A lone arginine stands among the many acidic side chains of the binding site on this target, a lipocalin-like domain-containing protein from Sphingobacterium. Its strands and loops also expose a hydrophobic patch. The binder is a helical minibinder of 65 residues. All structures and outcomes described here are computed, and none comes from an experiment.

Target sequence: MAIGLASCSKETLNYAERDTALNLLRANKWFSVVETTKEEGKEPEVDTLVGDDETQYIEFRANNNAYIMLKDANFAPAIPYSMPEKKTLVFDGVTYQIQESLIGSIKKFTGVNVTGTTTRTIVFTRR

Starting binder sequence: NERLSPEEKERLFEELARRVMEKNGISPDDRRVFDFLKIIARIEYRRVRRAGESIAALYAVMLGQ

Structure prediction before any mutation:
């Protein structure tokens, strides 16, 4: 358990913080997932992947798949995800920078991807 | 590049789910499969829009055309 402070690297701390965030993702059911895409010169488009109701939620599992769970269903679509670094979430092939500290009982987090003139903002909300 | 209202999207996803069920001989009353396929349509719509492709591409992906 004890780590020598003189030998603790920035890389080691990065992965410890990343693993803490992964544990938060995996310990909770996320009942709302909404993405807003804003392209330069266009009105924003809103896409709801998971609505805020009791019938659907995303569950992040240790196998690097996020499952969209349906109440009373025998199957669930899977979306690949990973966290290569602290505050970096790869979700469905898009790399997002998480805007919040994922510590404690946070109920909502925001990921932002900027590619060219397009900004994608995805918001995950738990109860 | 065509944008759909939230209501138009929901109707599209329901239509796609029903068509996939019909193509695969699945009872139209199977609520679990219907809801599952609507979720798939939402995921594929996001991917198709991200790729800059049209709604026709979504139909192709969902129906294997």
């Amino acid at each position: 358990m004890a780590i020598g402070l003189a030998s603790c690297s920035k890389e080691t701390l990065n992965y410890a913080e990343r693993d803490t965030a992964l544990n938060l993702l995996r310990a909770n059911k996320w009942f709302s997932v909404v993405e807003t895409t804003k392209e330069e010169g266009k009105e924003p488009e809103v896409d709801t992947l998971v609505g805020d109701d009791e019938t659907q939620y995303i569950e992040f599992r240790a196998n690097n798949n996020a499952y969209i769970m349906l109440k009373d269903a025998n199957f669930a679509p899977a979306i690949p995800y990973s966290m290569p670094e602290k505050k970096t979430l790869v979700f469905d092939g898009v790399t997002y920078q998480i805007q919040e500290s994922l510590i404690g009982s946070i109920k909502k987090f925001t990921g932002v991807n900027v590619t060219g003139t397009t900004t994608r903002t995805i918001v995950f909300t738990r109860r | 590049n065509e944008r759909l209202s939230p209501e138009e999207k929901e109707r599209l996803f329901e239509e796609l789910a029903r068509r996939v069920m019909e193509k695969n001989g699945i009872s139209p009353d199977d609520r679990r499969v219907f809801d599952f396929l609507k979720i798939i349509a939402r995921i594929e719509y996001r991917r198709v829009r991200r790729a800059g492709e049209s709604i026709a591409a979504l139909y192709a992906v969902m129906l294997g055309q």

The binder meets the target mainly through its second helix, with further contacts from the first helix and the N-terminal loop. Each variant is made from the current lead, initially the starting design, and compared with it. Changed residues always belong to the binder.

The first variant changes Arg50 to Glu. In the second helix, this arginine forms a salt bridge and a backbone hydrogen bond with target Asp92 and rests against Val94 and Arg120. Predicted affinity decreases sharply. No reliable bound arrangement emerges, probably because a carboxylate now faces Asp92.

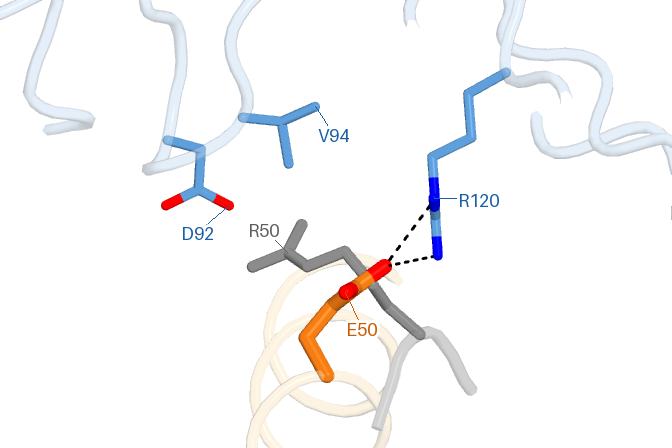
Arg50 to Glu near target Asp92, Val94 and Arg120, with the old side chain gray, the new one orange and target residues blue. Dashes in these pictures mark polar contacts in a single prediction; the text follows the consensus of the predictions, so the two can differ.

Arg42 to Lys alters a second-helix residue that hydrogen-bonds to target Gln56. Computed binding goes up, and this variant becomes the current lead. The lysine bonds to the backbone of target Thr48 and pairs with Asp52, suggesting that its compact charged tip fits this spot better.

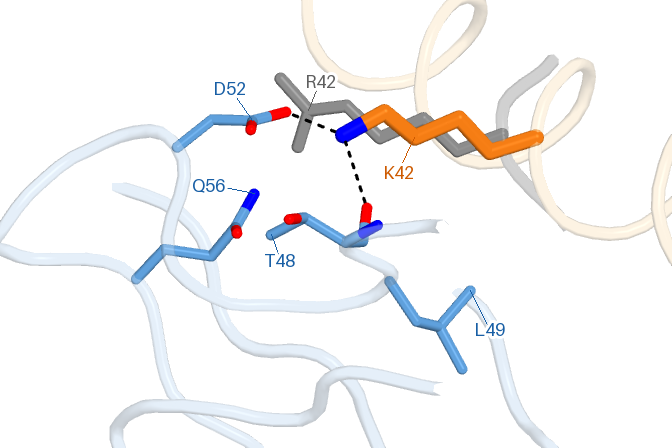
Arg42 to Lys with target Thr48, Leu49, Asp52 and Gln56.

Asn1 to Leu is combined with Ile43 to Val. The terminal asparagine grazes target Lys42, while the isoleucine, in the second helix, lies against Ile79. Predicted affinity decreases. Leu1 finds no stable partner and Val43 only brushes target Leu49, Ile68 and Ile79, so looser packing may be responsible.

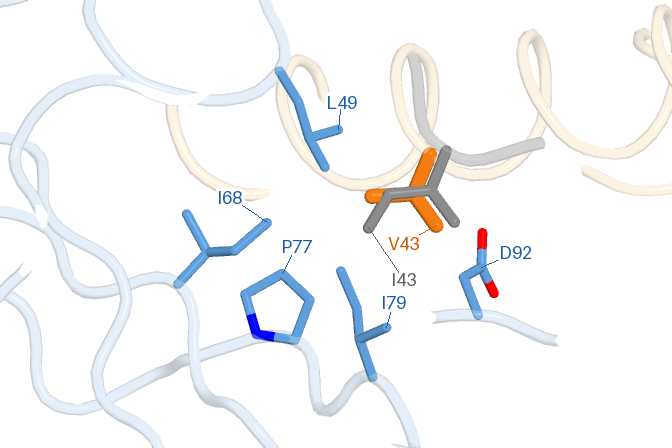
Ile43 to Val with target Leu49, Ile68 and Ile79.

Next come Arg32 to Gly and Arg46 to Met, both in the second helix. Arg32 leans on target Asp72, and Arg46 pairs with Glu35 and Asp92 and hydrogen-bonds to Tyr96. Predicted affinity increases, and both changes are carried forward. Gly32 makes little contact, while Met46 lies against target Glu35 and Asp47. Burying methionine may cost less than burying a charge, although neither change is tested alone.

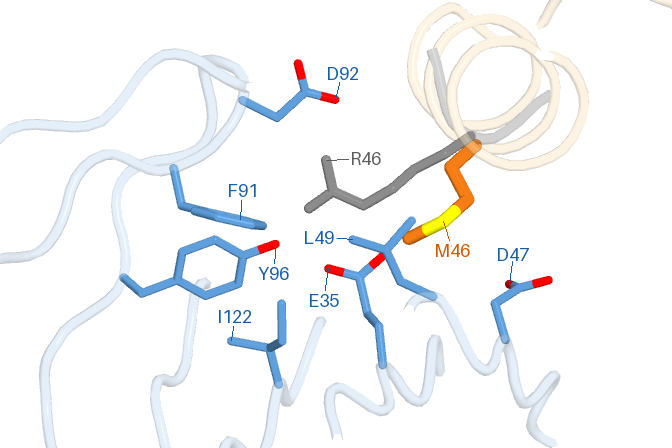
Arg46 to Met with target Glu35, Asp47, Asp92 and Tyr96.

Lys9 to Val accompanies Asp35 to Thr. From the first helix, the lysine pairs with target Glu45 and Asp47 and bonds to the Val46 backbone; the aspartate, in the second, skims Leu70. Computed binding is essentially unchanged, so the lead stays. Val9 loses contact, but Thr35 settles against target Glu54 and Leu70, and binder Lys38 pairs with Glu54, perhaps in compensation.

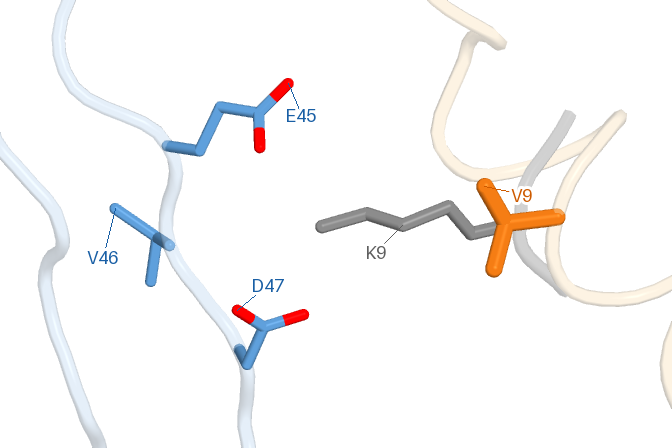
Lys9 to Val with target Glu45, Val46 and Asp47.

Lys42 to His and Ile43 to Tyr replace neighbors that hold target Thr48 and Asp52, and Ile79, respectively. Computed binding goes down steeply. His42 bonds to target Asp47 instead, and Tyr43 spreads across the hydrophobic patch to Asp92. Binder Phe36 and Ile39 lose Pro77, suggesting that the new rings displace the helix.

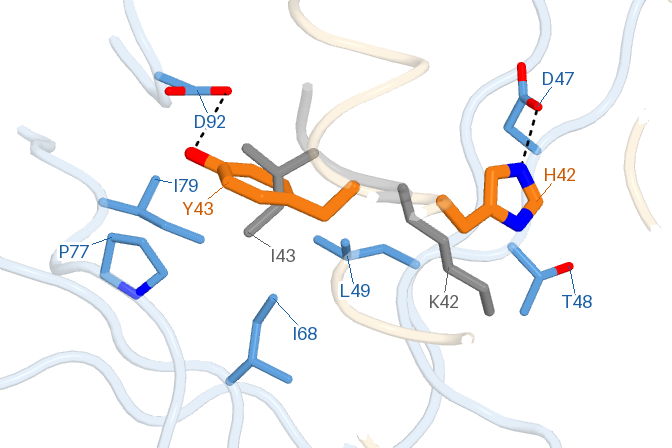
Lys42 to His and Ile43 to Tyr with target Asp47, Leu49, Ile79 and Asp92.

Another variant joins Lys42 to Arg with Arg50 to His, at the residues that pair with target Asp52 and Asp92. Predicted affinity decreases. Arg42 bonds to target Gln56 and the Leu49 backbone, and His50 to Glu35. These hydrogen bonds seem poor substitutes for the lost salt bridges.

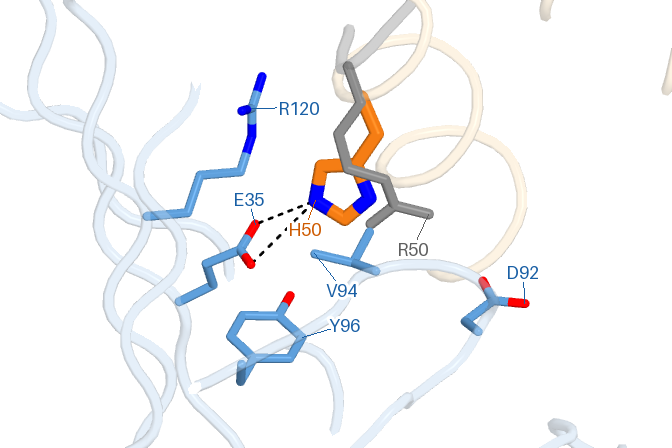
Arg50 to His with target Glu35, Asp92, Val94 and Arg120.

Met46 to Phe puts a ring where methionine rests on target Glu35 and Asp47. Computed binding goes down. The ring also reaches target Thr48 and Leu49, but binder Arg50 loses its bond to the Asp92 backbone. A flexible chain may fit here more easily than a rigid one.

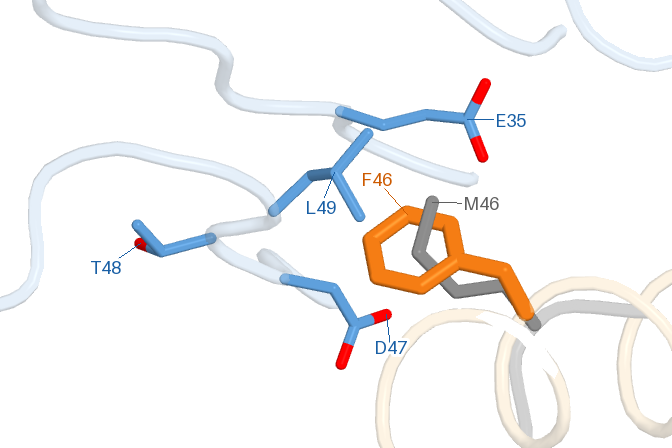
Met46 to Phe with target Glu35, Asp47, Thr48 and Leu49.

Phe36 to Tyr adds a hydroxyl to the second-helix ring that covers target Phe75, Ala76 and Pro77. Predicted affinity holds level, and the change is not kept. Tyrosine covers the same loop, its hydroxyl apparently adding little.

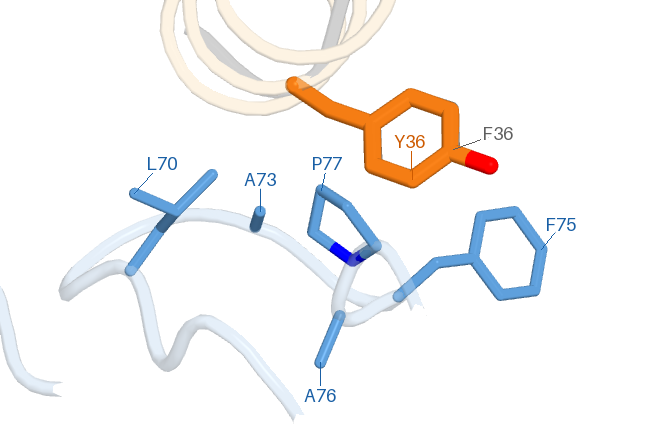
Phe36 to Tyr with target Phe75, Ala76 and Pro77.

Tyr45 to Phe is paired with Arg49 to Tyr, further along that helix. Tyr45 hydrogen-bonds to target Glu45, and Arg49 forms salt bridges with Glu39 and Glu45. The decrease in predicted affinity is large. The complex cannot be modelled with confidence, plausibly because the hydroxyl and the charge serving Glu45 disappear together.

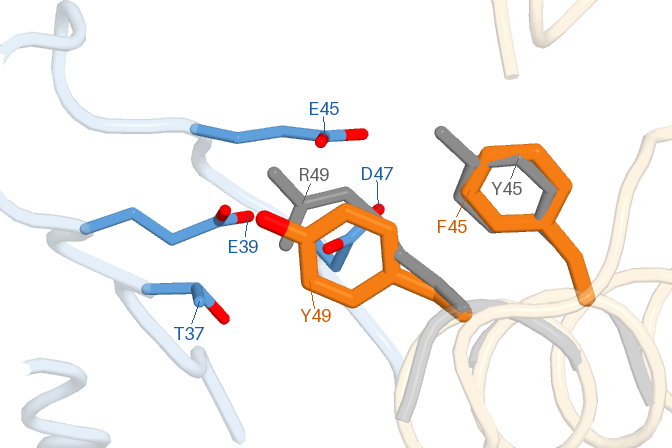
Tyr45 to Phe and Arg49 to Tyr, laid onto the lead's pose, with target Glu39 and Glu45.

Asp35 to Gly and Ile40 to Thr alter second-helix residues that skim target Leu70 and rest on Pro77, respectively. Computed binding hardly moves, and the lead is retained. Gly35 stays marginal and Thr40 loses contact, but binder Val33 now meets target Phe75 and binder Phe36 meets Leu70, possibly offsetting the loss.

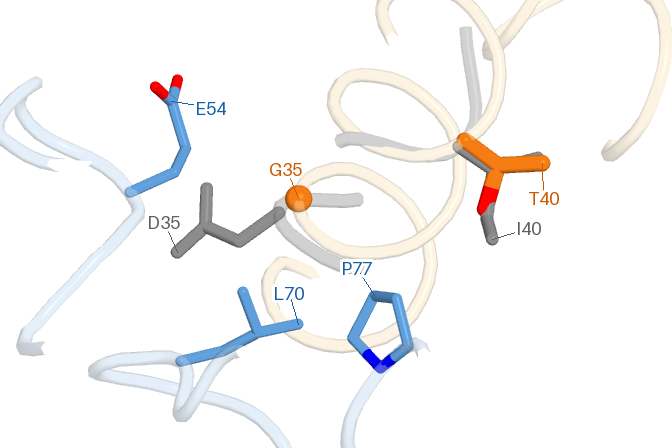
Asp35 to Gly and Ile40 to Thr with target Glu54, Leu70 and Pro77.

Glu7 to Ala concerns a first-helix residue with no lasting target contact. Predicted affinity stays about the same, and the change is dropped. Alanine likewise has no partner, as expected away from the interface.

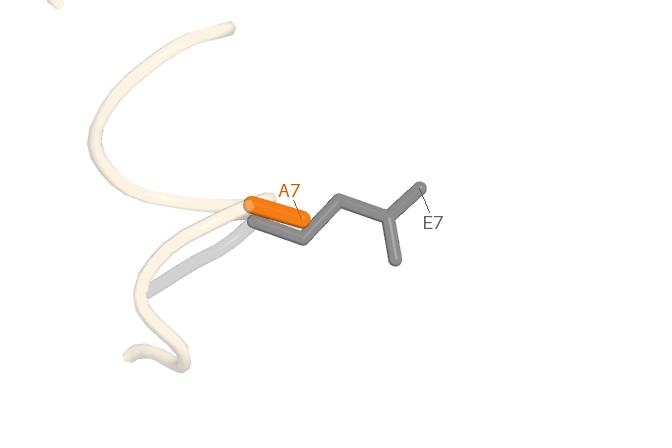
Glu7 to Ala, with no target residue close enough to be drawn.

Arg47 to Lys comes with Arg50 to His, changing both second-helix arginines that pair with target Asp92. Computed binding goes down a long way. Lys47 keeps its salt bridge, whereas His50 bonds to target Glu35 and Arg120. Asp92 may need fuller support, though the contacts do not explain the size of the drop.

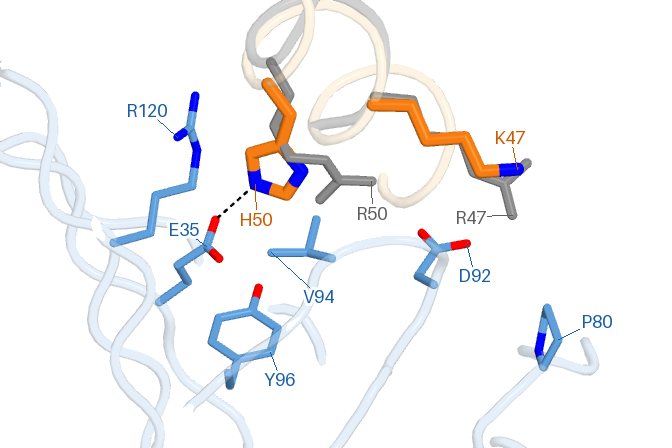
Arg47 to Lys and Arg50 to His with target Glu35, Asp92 and Arg120.

Arg50 to Asn places a short, neutral side chain at the position touching target Asp92, Val94 and Arg120. Predicted affinity decreases. Asparagine bonds to Arg120 but leaves Asp92 and Val94, which suggests that reach and charge matter.

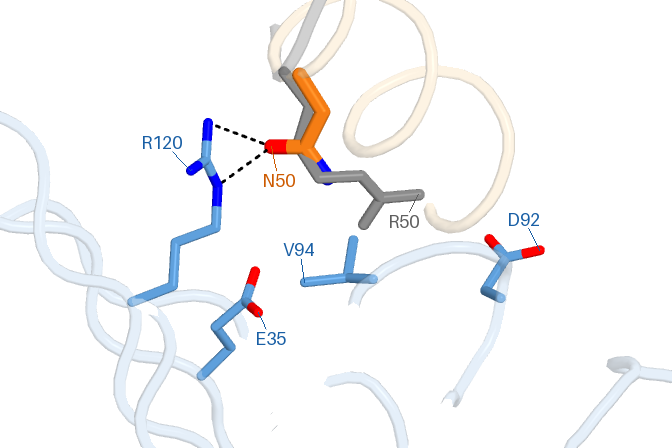
Arg50 to Asn with target Asp92, Val94 and Arg120.

Phe13 to Tyr is made alongside Ile39 to Met. The first-helix phenylalanine has no regular partner, while the second-helix isoleucine sits on target Ile68, Leu70 and Pro77. Computed binding goes up, giving a new lead with both changes. Tyr13 brushes target Asp47, Met39 keeps the same partners, and binder Arg50 gains a salt bridge to Glu35 while losing its Asp92 backbone bond. Methionine may let the helix settle better, but the credit cannot be divided.

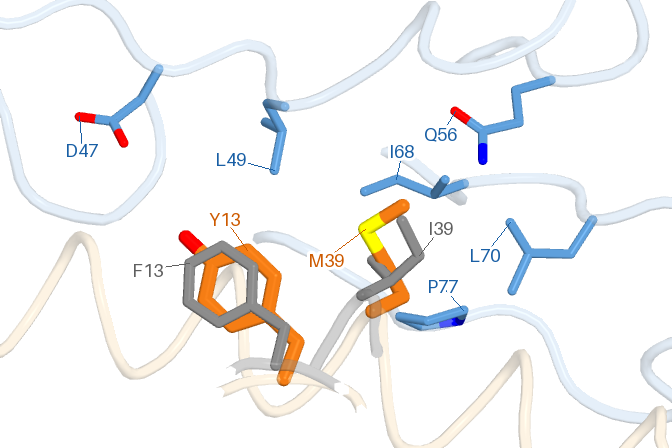
Phe13 to Tyr and Ile39 to Met with target Asp47, Ile68, Leu70 and Pro77.

Arg3 to Phe is combined with Arg50 to Val. In the N-terminal loop, Arg3 touches target Lys42 and bonds to the Glu43 backbone; Arg50 now pairs with Glu35 and Asp92. Predicted affinity decreases greatly. No dependable complex results, perhaps because hydrophobic side chains cannot satisfy these polar partners.

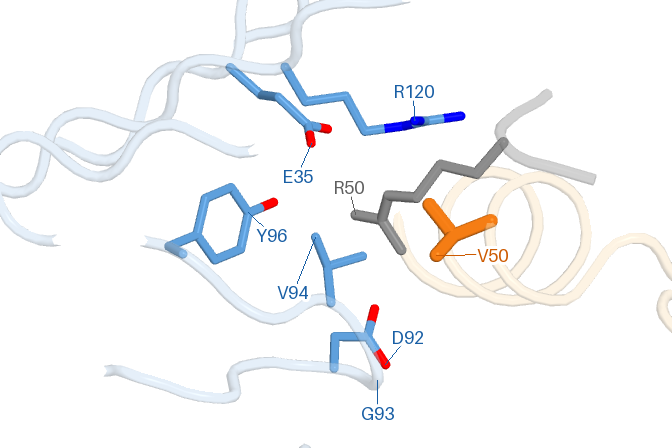
Arg50 to Val with target Glu35, Asp92, Val94 and Arg120.

Arg3 to Lys and Arg50 to Lys keep the charge at the same positions, facing target Glu43 and the Glu35 and Asp92 pair. Computed binding goes down. Lys3 still bonds to the target backbone, but Lys50 pairs only with Glu35. Arginine's broader tip may be needed to span both acids.

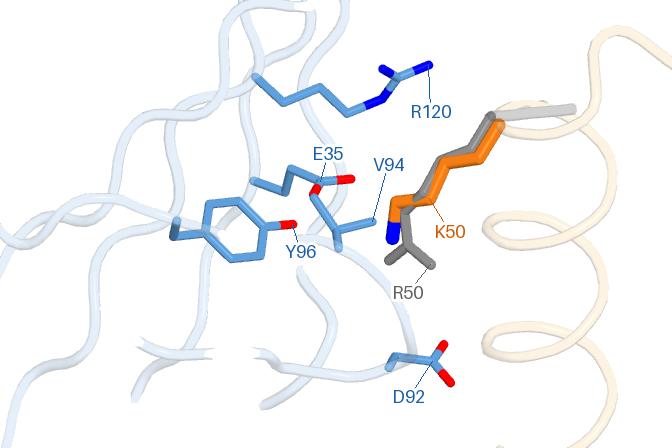
Arg50 to Lys with target Glu35, Asp92, Val94 and Arg120.

Phe36 to Met and Lys42 to Glu replace the ring on target Phe75 and Pro77 and the lysine touching Thr48, Leu49 and Asp52. There is a large decrease in predicted affinity. The binder has no credible placement; repulsion from Asp52 is a likely cause, and losing the ring may contribute.

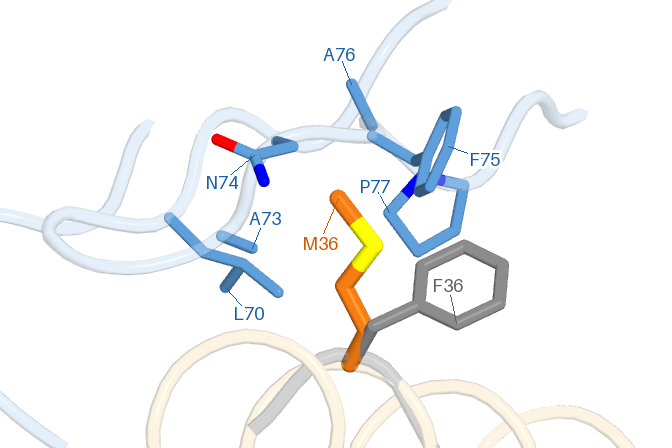
Phe36 to Met, laid onto the lead's pose, with target Phe75, Ala76 and Pro77.

Arg47 to Leu changes a side chain that lies against target Asp92 and pairs with it. Computed binding goes down sharply. The binding mode becomes uncertain, which suggests that this salt bridge anchors the helix.

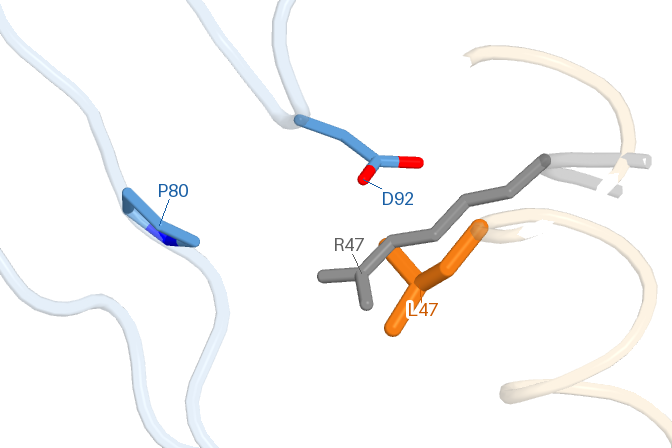
Arg47 to Leu with target Pro80 and Asp92.

The best design overall carries Phe13 to Tyr, Arg32 to Gly, Ile39 to Met, Arg42 to Lys and Arg46 to Met. Its interface is modelled with confidence, and its predicted affinity is far above that of the start.

Final binder sequence: NERLSPEEKERLYEELARRVMEKNGISPDDRGVFDFLKMIAKIEYMRVRRAGESIAALYAVMLGQ

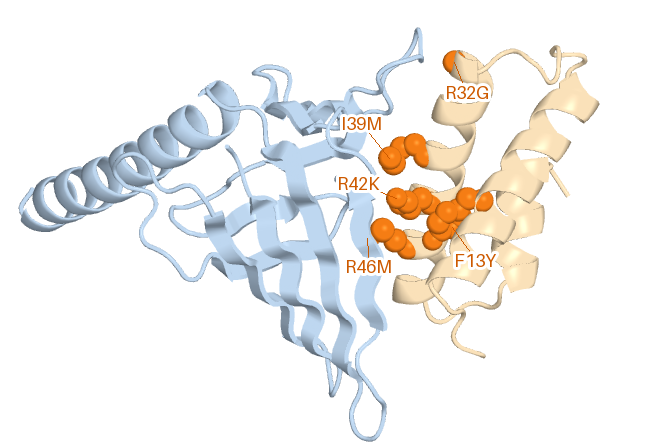
The final complex, with the target pale blue, the binder pale orange and side chains that differ from the start as orange spheres.

The predictions favor a helix that matches the target's acids with well-placed positive charges. Binder Arg47 and Arg50 hold target Asp92, with Arg50 also reaching Glu35, and binder Lys42 meets Asp52. Binder Tyr45 and Arg49, tested only together, serve target Glu45. The hydrophobic patch suits an aromatic ring at binder position 36, methionine at 39 and isoleucine at 43, while position 46 prefers methionine to phenylalanine. Binder position 7 appears tolerant, as do 9, 35 and 40 in the combinations tried. The predictions argue against acids at binder positions 42 and 50, leucine at 47, any of the tested replacements for Arg50, and rings at 42 and 43 together.